The binder covers a surface in two parts on an archaeal protein containing a translation initiation factor IF2/IF5 domain. One is a helix near the target's amino terminus, with an exposed hydrophobic face. The other is a patch of strands and loops near the carboxyl terminus, offering charged side chains and open backbone. The binder is a three-helix minibinder of 76 residues.

Target sequence: MLVIEINDKEYSELLDRAFSKLPTLEAEKSDFVIPTVESMVQGNKTIIRNMAIIADKARRDVSDIARYLSREFGVPTSMEDQRLVLTGKFAQEQLDKEIHKYFETYVICRECHKPDTHLENAGRGMLMLVCEACGARYGLKNY

Starting binder sequence: MDLSKLRLVLYYILKHSDISDKDREIIKKWIDAYDMLRPGEDTGLMSKKKMKELKKIIKNLKREIYFILLKFVANQ

Predicted complex (target, then binder):
């Protein structure tokens, strides 16, 4: 049998050619839009009116996202009907930034960039993201 | 070499290409090893011995995966 030496540059170039022939991945990536936070400040509280829509788009429980926001802002949160109430005054831009960070870290698969994922508790302060579209599994820090 | 990009291509080939049973098993073995290695590195829960074993599996399949990619590119 011939032993063929394969240099890394030739392999990477071949991989790039093969990747360019995949018909659907980039188009599907462009279809997902992270919801914009709709919020208002009311006294010493901030109300997110569309938290149920955000959670539905993420395919997550509202309580999971609320726990993330409570930790990131260091404030208590509560649910009132379909609205999330944070203690403290936060600009809509601050909330948008954290919601985008949540989606990019805990919802969108870093391998295929699709949002069709769920989280499993991996113990010891770790979560496992599982992608239903490409089958990827990788660890994340629990929130 | 971008192993994450390689996984995406191999997963596509596995799901959408008419490939031999041998090539199918090679791709599955590669993906299984990569997927175990990835969480082990991120979590720190996997022994260094097991991680070396998985890295060796990926390295040993390099030539076979290369020829699978060649066939895929040639057939498209």
């Amino acid at each position: 049998m011939l032993v063929i030496e394969i240099n890394d540059k030739e392999y990477s170039e071949l991989l790039d050619r093969a990747f360019s022939k995949l018909p659907t991945l980039e188009a599907e990536k462009s279809d997902f839009v992270i919801p914009t936070v709709e919020s208002m400040v009311q006294g010493n509280k901030t109300i997110i009116r569309n938290m149920a829509i955000i959670a539905d788009k993420a395919r997550r429980d509202v309580s999971d996202i609320a726990r993330y926001l409570s930790r990131e802002f260091g404030v208590p949160t509560s649910m009132e009907d379909q609205r999330l109430v944070l203690t403290g005054k936060f600009a809509q831009e601050q909330l948008d930034k954290e919601i985008h960070k949540y989606f990019e870290t805990y919802v969108i698969c870093r391998e295929c960039h699709k949002p069709d994922t769920h989280l499993e508790n991996a113990g010891r302060g770790m979560l496992m993201l599982v992608c239903e579209a490409c089958g990827a599994r990788y660890g994340l820090k629990n929130y | 070499m971008d192993l994450s990009k390689l996984r995406l291509v191999l997963y596509y080939i596995l799901k959408h290409s008419d490939i031999s049973d041998k090539d199918r098993e090679i791709i599955k073995k590669w993906i299984d090893a990569y997927d175990m290695l990835r969480p082990g590195e991120d979590t720190g829960l996997m022994s260094k011995k097991k991680m070396k074993e998985l890295k060796k599996i990926i390295k040993n399949l390099k030539r076979e995966i290369y020829f699978i990619l060649l066939k895929f590119v040639a057939n498209q």

All structures here are predicted, and each effect comes from comparing computed scores for the interface, with nothing measured.

The first design carries Y66F in the binder's third helix, where Tyr66 rests against the target's Ile6, Tyr11 and Leu14. Computed binding is essentially unchanged, and the starting design stays. Phenylalanine touches the same residues, suggesting that the hydroxyl adds little.

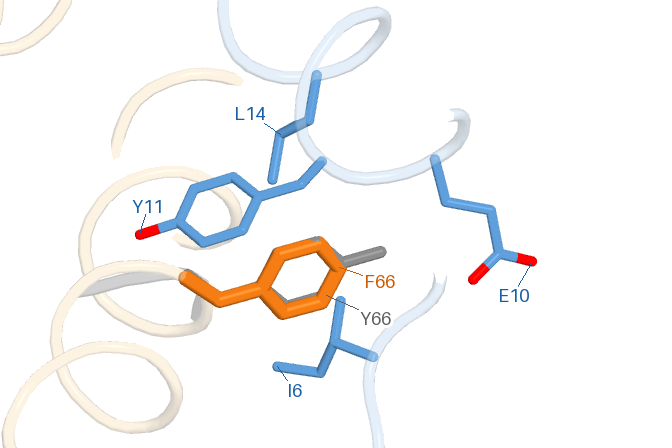
Y66F is shown with the old side chain in gray, the new one in orange, and target residues Ile6, Glu10, Tyr11 and Leu14 in blue. These views use one predicted model apiece and draw its polar contacts as dashes; the text follows the consensus of the predictions, so the two can differ.

In the second helix, P39V replaces a proline that only grazes the target's Arg137, Tyr138 and Gly139. The modelled interaction gets stronger, and the mutation is kept. Valine settles against target Met128, Arg137 and Tyr138, while the binder's Tyr11 and Asp42 gain hydrogen bonds to the target backbone. It probably fills this site better, and removing proline may also steady the helix.

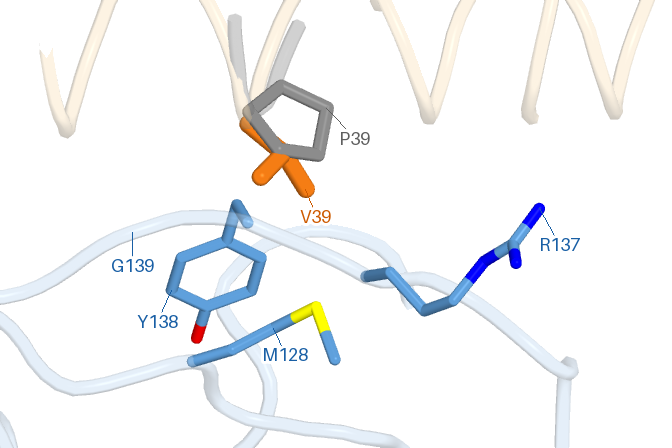
P39V is shown beside target Met128, Arg137, Tyr138 and Gly139.

Y12A removes a first-helix ring lying on target Leu22 and Pro23, while R38Y replaces a second-helix arginine that pairs with target Glu111, touches Tyr138 and sits near Arg110. Computed binding falls sharply, and both are discarded. The binder cannot be placed reliably, so contacts offer no explanation.

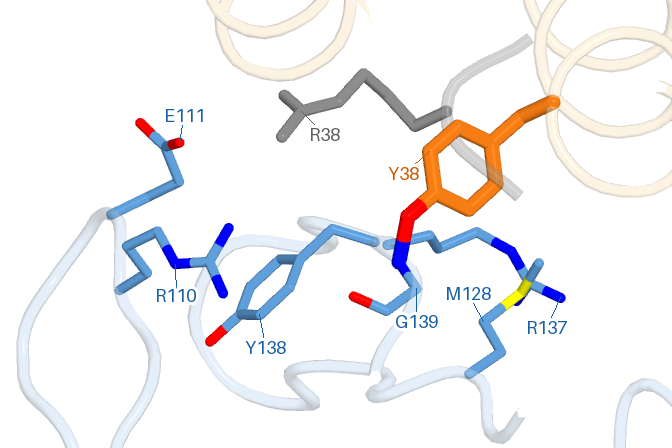
R38Y appears with target residues including Arg110, Glu111 and Tyr138.

The next design combines K5Y and F72A. Binder Lys5 forms a salt bridge with target Asp16 and lies along Leu15 and Phe19; binder Phe72 covers target Ala18, Lys21 and Leu22. It is inferior by the score to the best design so far and is dropped. Tyrosine reduces the salt bridge to a hydrogen bond, and alanine scarcely reaches Lys21. Either loss could be responsible.

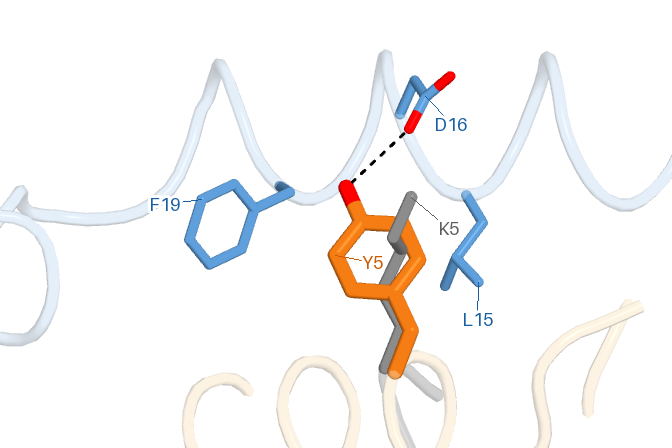
K5Y is drawn with target Leu15, Asp16 and Phe19.

D42Q neutralizes an aspartate bonded to target Arg110 and the Gly139 backbone, and Y66V removes the ring on target Ile6, Tyr11 and Leu14. This design is expected to be a much weaker binder and is set aside. No dependable arrangement emerges, leaving lost charge and lost packing as conjectures.

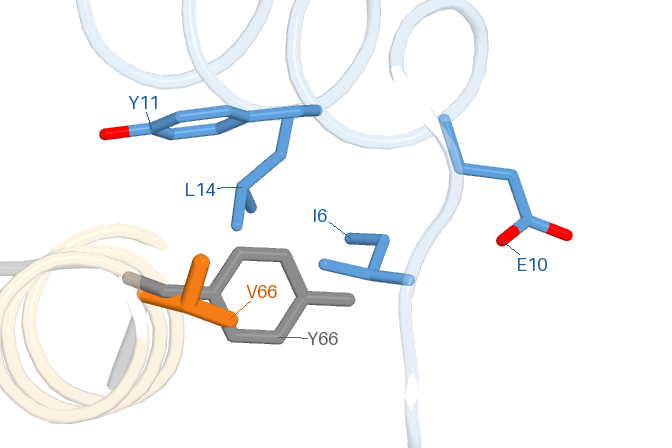
Y66V is shown with target Ile6, Tyr11 and Leu14.

M36A shortens a methionine that brushes target Arg137, and K62R replaces a third-helix lysine that pairs with target Asp8 and contacts Tyr11. Computed binding holds about level, so neither is retained. Alanine makes no lasting contact. Arginine preserves the lysine's interactions and adds a hydrogen bond to the target's Ile6 backbone, with no evident net benefit.

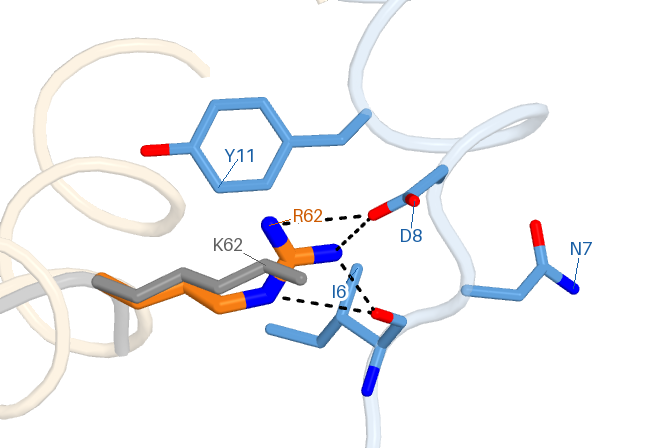
K62R appears beside target Ile6, Asp8 and Tyr11.

K62Y alone puts a ring in place of that lysine, beside target Asp8 and Tyr11. The modelled interaction is about as strong as before, and lysine stays. Tyrosine hydrogen-bonds to Asp8 and still contacts Tyr11, so the salt bridge appears replaceable.

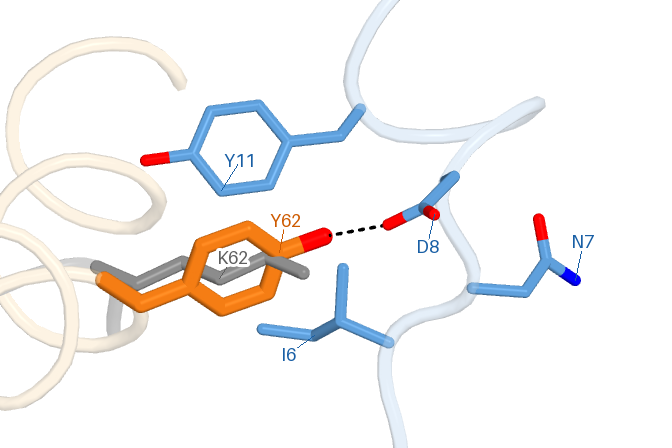
K62Y is drawn with target Ile6, Asp8 and Tyr11.

V39Q changes the valine against target Met128, Arg137 and Tyr138, and F72L the ring over target Ala18, Lys21 and Leu22. Computed binding goes down, and the pair is dropped. Glutamine hardly engages the strands, and leucine reaches only Ala18, so poorer packing at either site is a plausible cause.

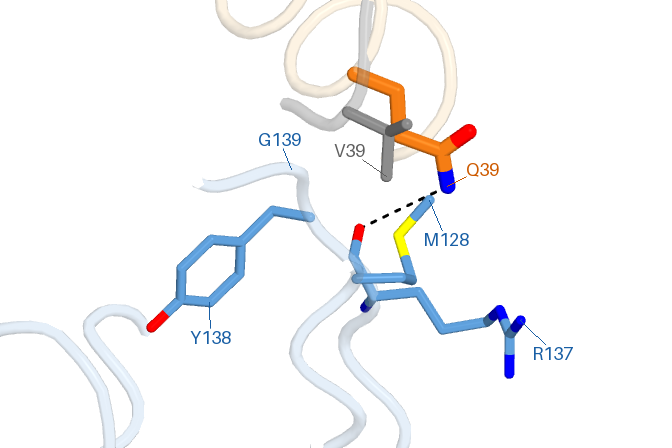
V39Q is shown with target Met128, Arg137 and Tyr138.

V9I enlarges a first-helix valine set among target Leu15, Ala18, Phe19 and Leu22, while N75D alters an asparagine at the fringe of target Lys21. By the score the design is roughly equivalent, and it is not adopted. Isoleucine keeps the same neighbors, and aspartate remains marginal despite its complementary charge.

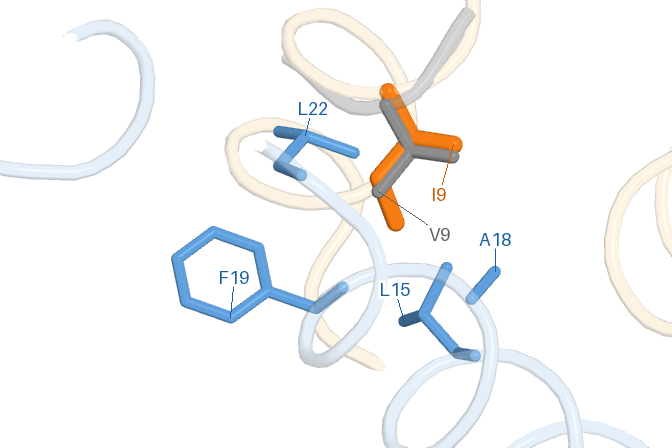
V9I appears with target Leu15, Ala18, Phe19 and Leu22.

Y12W widens the ring resting on target Leu22 and Pro23. Computed binding hardly moves, and tyrosine stays. Tryptophan meets the same residues, apparently finding little more to cover.

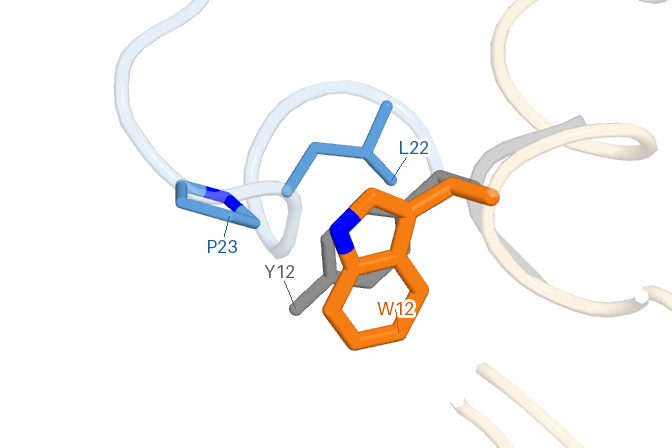
Y12W is drawn beside target Leu22 and Pro23.

Y11W and R38S come together. The binder's Tyr11 touches target Cys134 and hydrogen-bonds to the Ala133 backbone; its Arg38 lies on target Tyr138, near both Glu111 and Arg110. The modelled interaction gets much stronger, making this the best design so far. Tryptophan stays on Cys134, and serine still touches Tyr138 but gives up the Glu111 salt bridge. Relief of repulsion from Arg110 may outweigh that loss, or the broader ring may pack better; the pairing leaves this open.

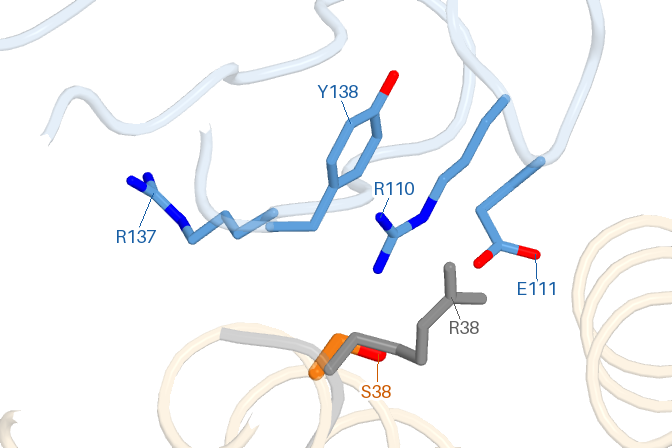
R38S is shown with target Arg110, Glu111, Arg137 and Tyr138.

K5V removes the lysine paired with target Asp16, and V73L lengthens a third-helix valine against target Leu14, Arg17, Ala18 and Lys21. The result is expected to be a weaker binder and is discarded. Both new side chains keep the old packing partners, but the salt bridge disappears. That is a likely cost, though leucine may also fit less well.

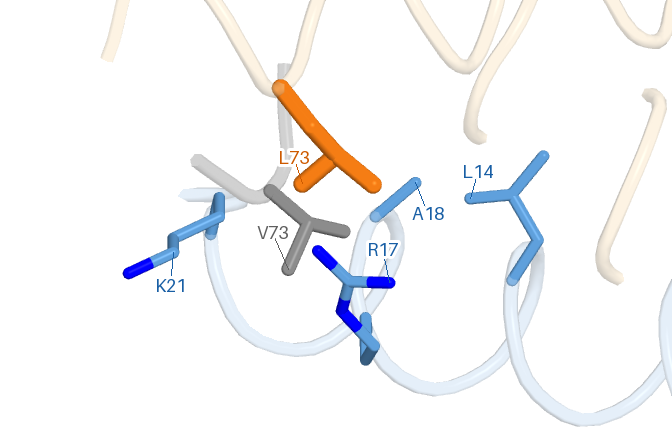
V73L appears beside target Leu14, Arg17, Ala18 and Lys21.

D35N neutralizes a second-helix aspartate that skims target Gly135, Ala136 and Arg137, while F72W enlarges the ring on target Ala18, Lys21 and Leu22. This design is superior by the score, and both mutations are carried forward. Asparagine hydrogen-bonds to the backbone of Gly135 and Arg137, and tryptophan covers Ala18 and Lys21. Binder Arg7 also gains a salt bridge with target Glu111. Unlike a carboxylate, an amide can donate hydrogen bonds to backbone carbonyls, which may explain the gain, although neither mutation is tested alone.

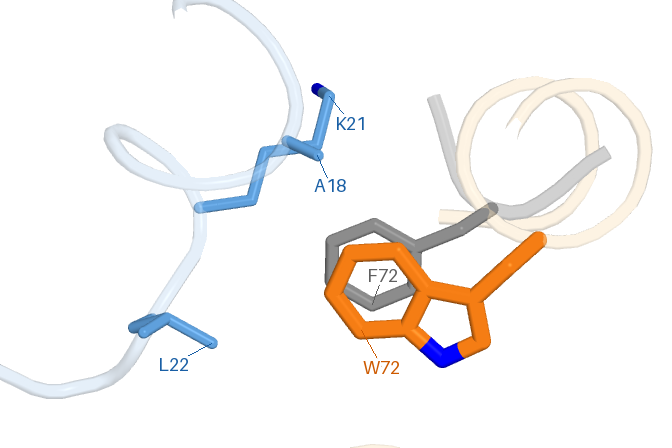
F72W is drawn with target Ala18, Lys21 and Leu22.

D42E extends the aspartate linking target Arg110 and Gly139, and V73L extends the valine now touching target Leu14 and Ala18. Computed binding goes down, so neither is kept. Glutamate preserves the aspartate's interactions, and leucine also reaches target Arg17 and Lys21, but binder Leu69 loses target Leu15 and Ala18. Extra length at either position may disturb the fit.

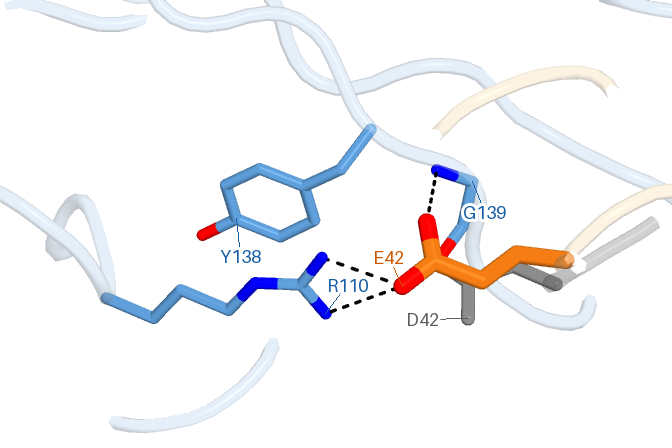
D42E is shown with target Arg110, Tyr138 and Gly139.

L6Y replaces a first-helix leucine on target Leu15, and N35Y the asparagine bonded to target Gly135 and Arg137. The modelled interaction gets far weaker, and both are dropped. Binder Tyr6 adds a hydrogen bond to the target's Tyr11 backbone, but binder Tyr35 loses the bond to Arg137, and binder Ser4 loses its bond to target Glu111. The bulkier rings may unseat their neighbors.

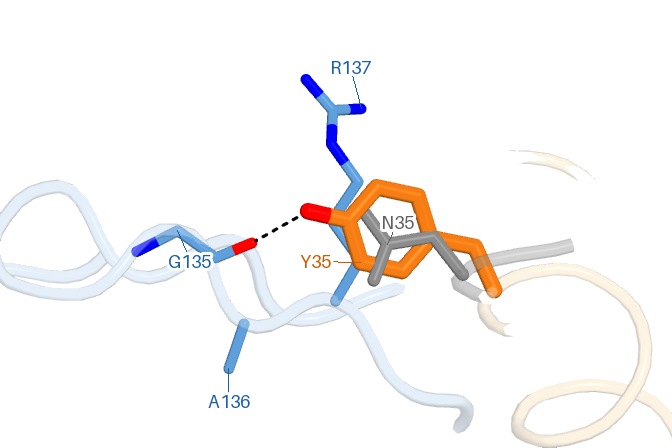
N35Y appears with target Gly135, Ala136 and Arg137.

D42S shortens the aspartate paired with target Arg110, and R63K swaps a third-helix arginine resting on target Ile6. The design is inferior by the score and is not retained. Lysine still touches Ile6, and serine bonds to the target's Gly139 backbone, which makes the lost Arg110 salt bridge the likelier cause.

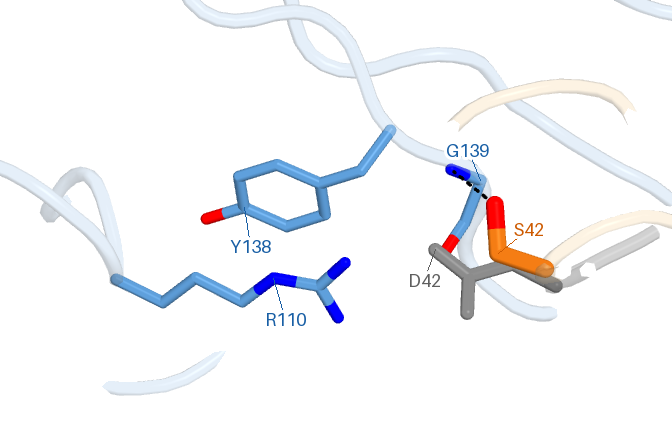
D42S is drawn beside target Arg110, Tyr138 and Gly139.

R7E reverses the charge of a first-helix arginine bonded to target Glu111 and the Cys134 backbone, while L45Y changes a loop leucine on target Ala122 and Arg124. Computed binding drops steeply, and both are discarded. Glutamate merely rests against target Arg137, and tyrosine finds no stable contact. Repulsion from Glu111 and lost loop packing may both contribute.

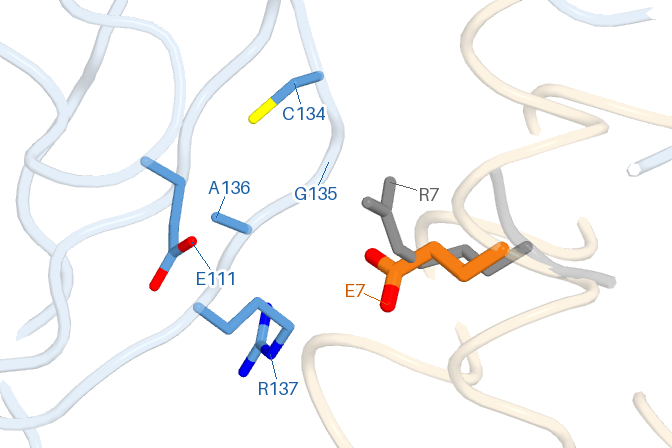
R7E is shown with target residues including Glu111, Cys134 and Arg137.

The best design overall carries Y11W, D35N, R38S, P39V and F72W. Its interface is predicted with confidence, and it is expected to be a much stronger binder than the starting design.

Final binder sequence: MDLSKLRLVLWYILKHSDISDKDREIIKKWIDAYNMLSVGEDTGLMSKKKMKELKKIIKNLKREIYFILLKWVANQ

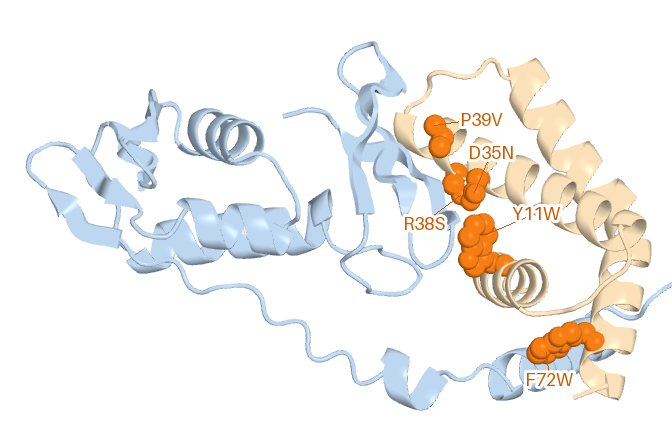
The final complex shows the target in pale blue and the binder in pale orange, with side chains that differ from the start as orange spheres.

Against the target's helix, the predictions favor a hydrophobic binder face built from Leu6, Val9, Leu69 and Val73, with aromatic rings at positions 12, 66 and 72, and Lys5 paired with target Asp16. Binder position 62 accepts lysine, arginine or tyrosine.

Against the strands and loops, they favor binder Arg7 opposite target Glu111 and binder Asp42 opposite target Arg110. Around these, the preferred binder has tryptophan at 11, a backbone-bonding asparagine at 35, a small neutral serine at 38 and a compact valine at 39, the only gain traced to a single mutation.

The predictions argue against removing the charges at binder positions 5, 7 and 42, shrinking the aromatic side chains, lengthening 42 or 73, and placing tyrosine at 6, 35, 38 or 45. These warnings all come from paired mutations, so each is provisional for any one position.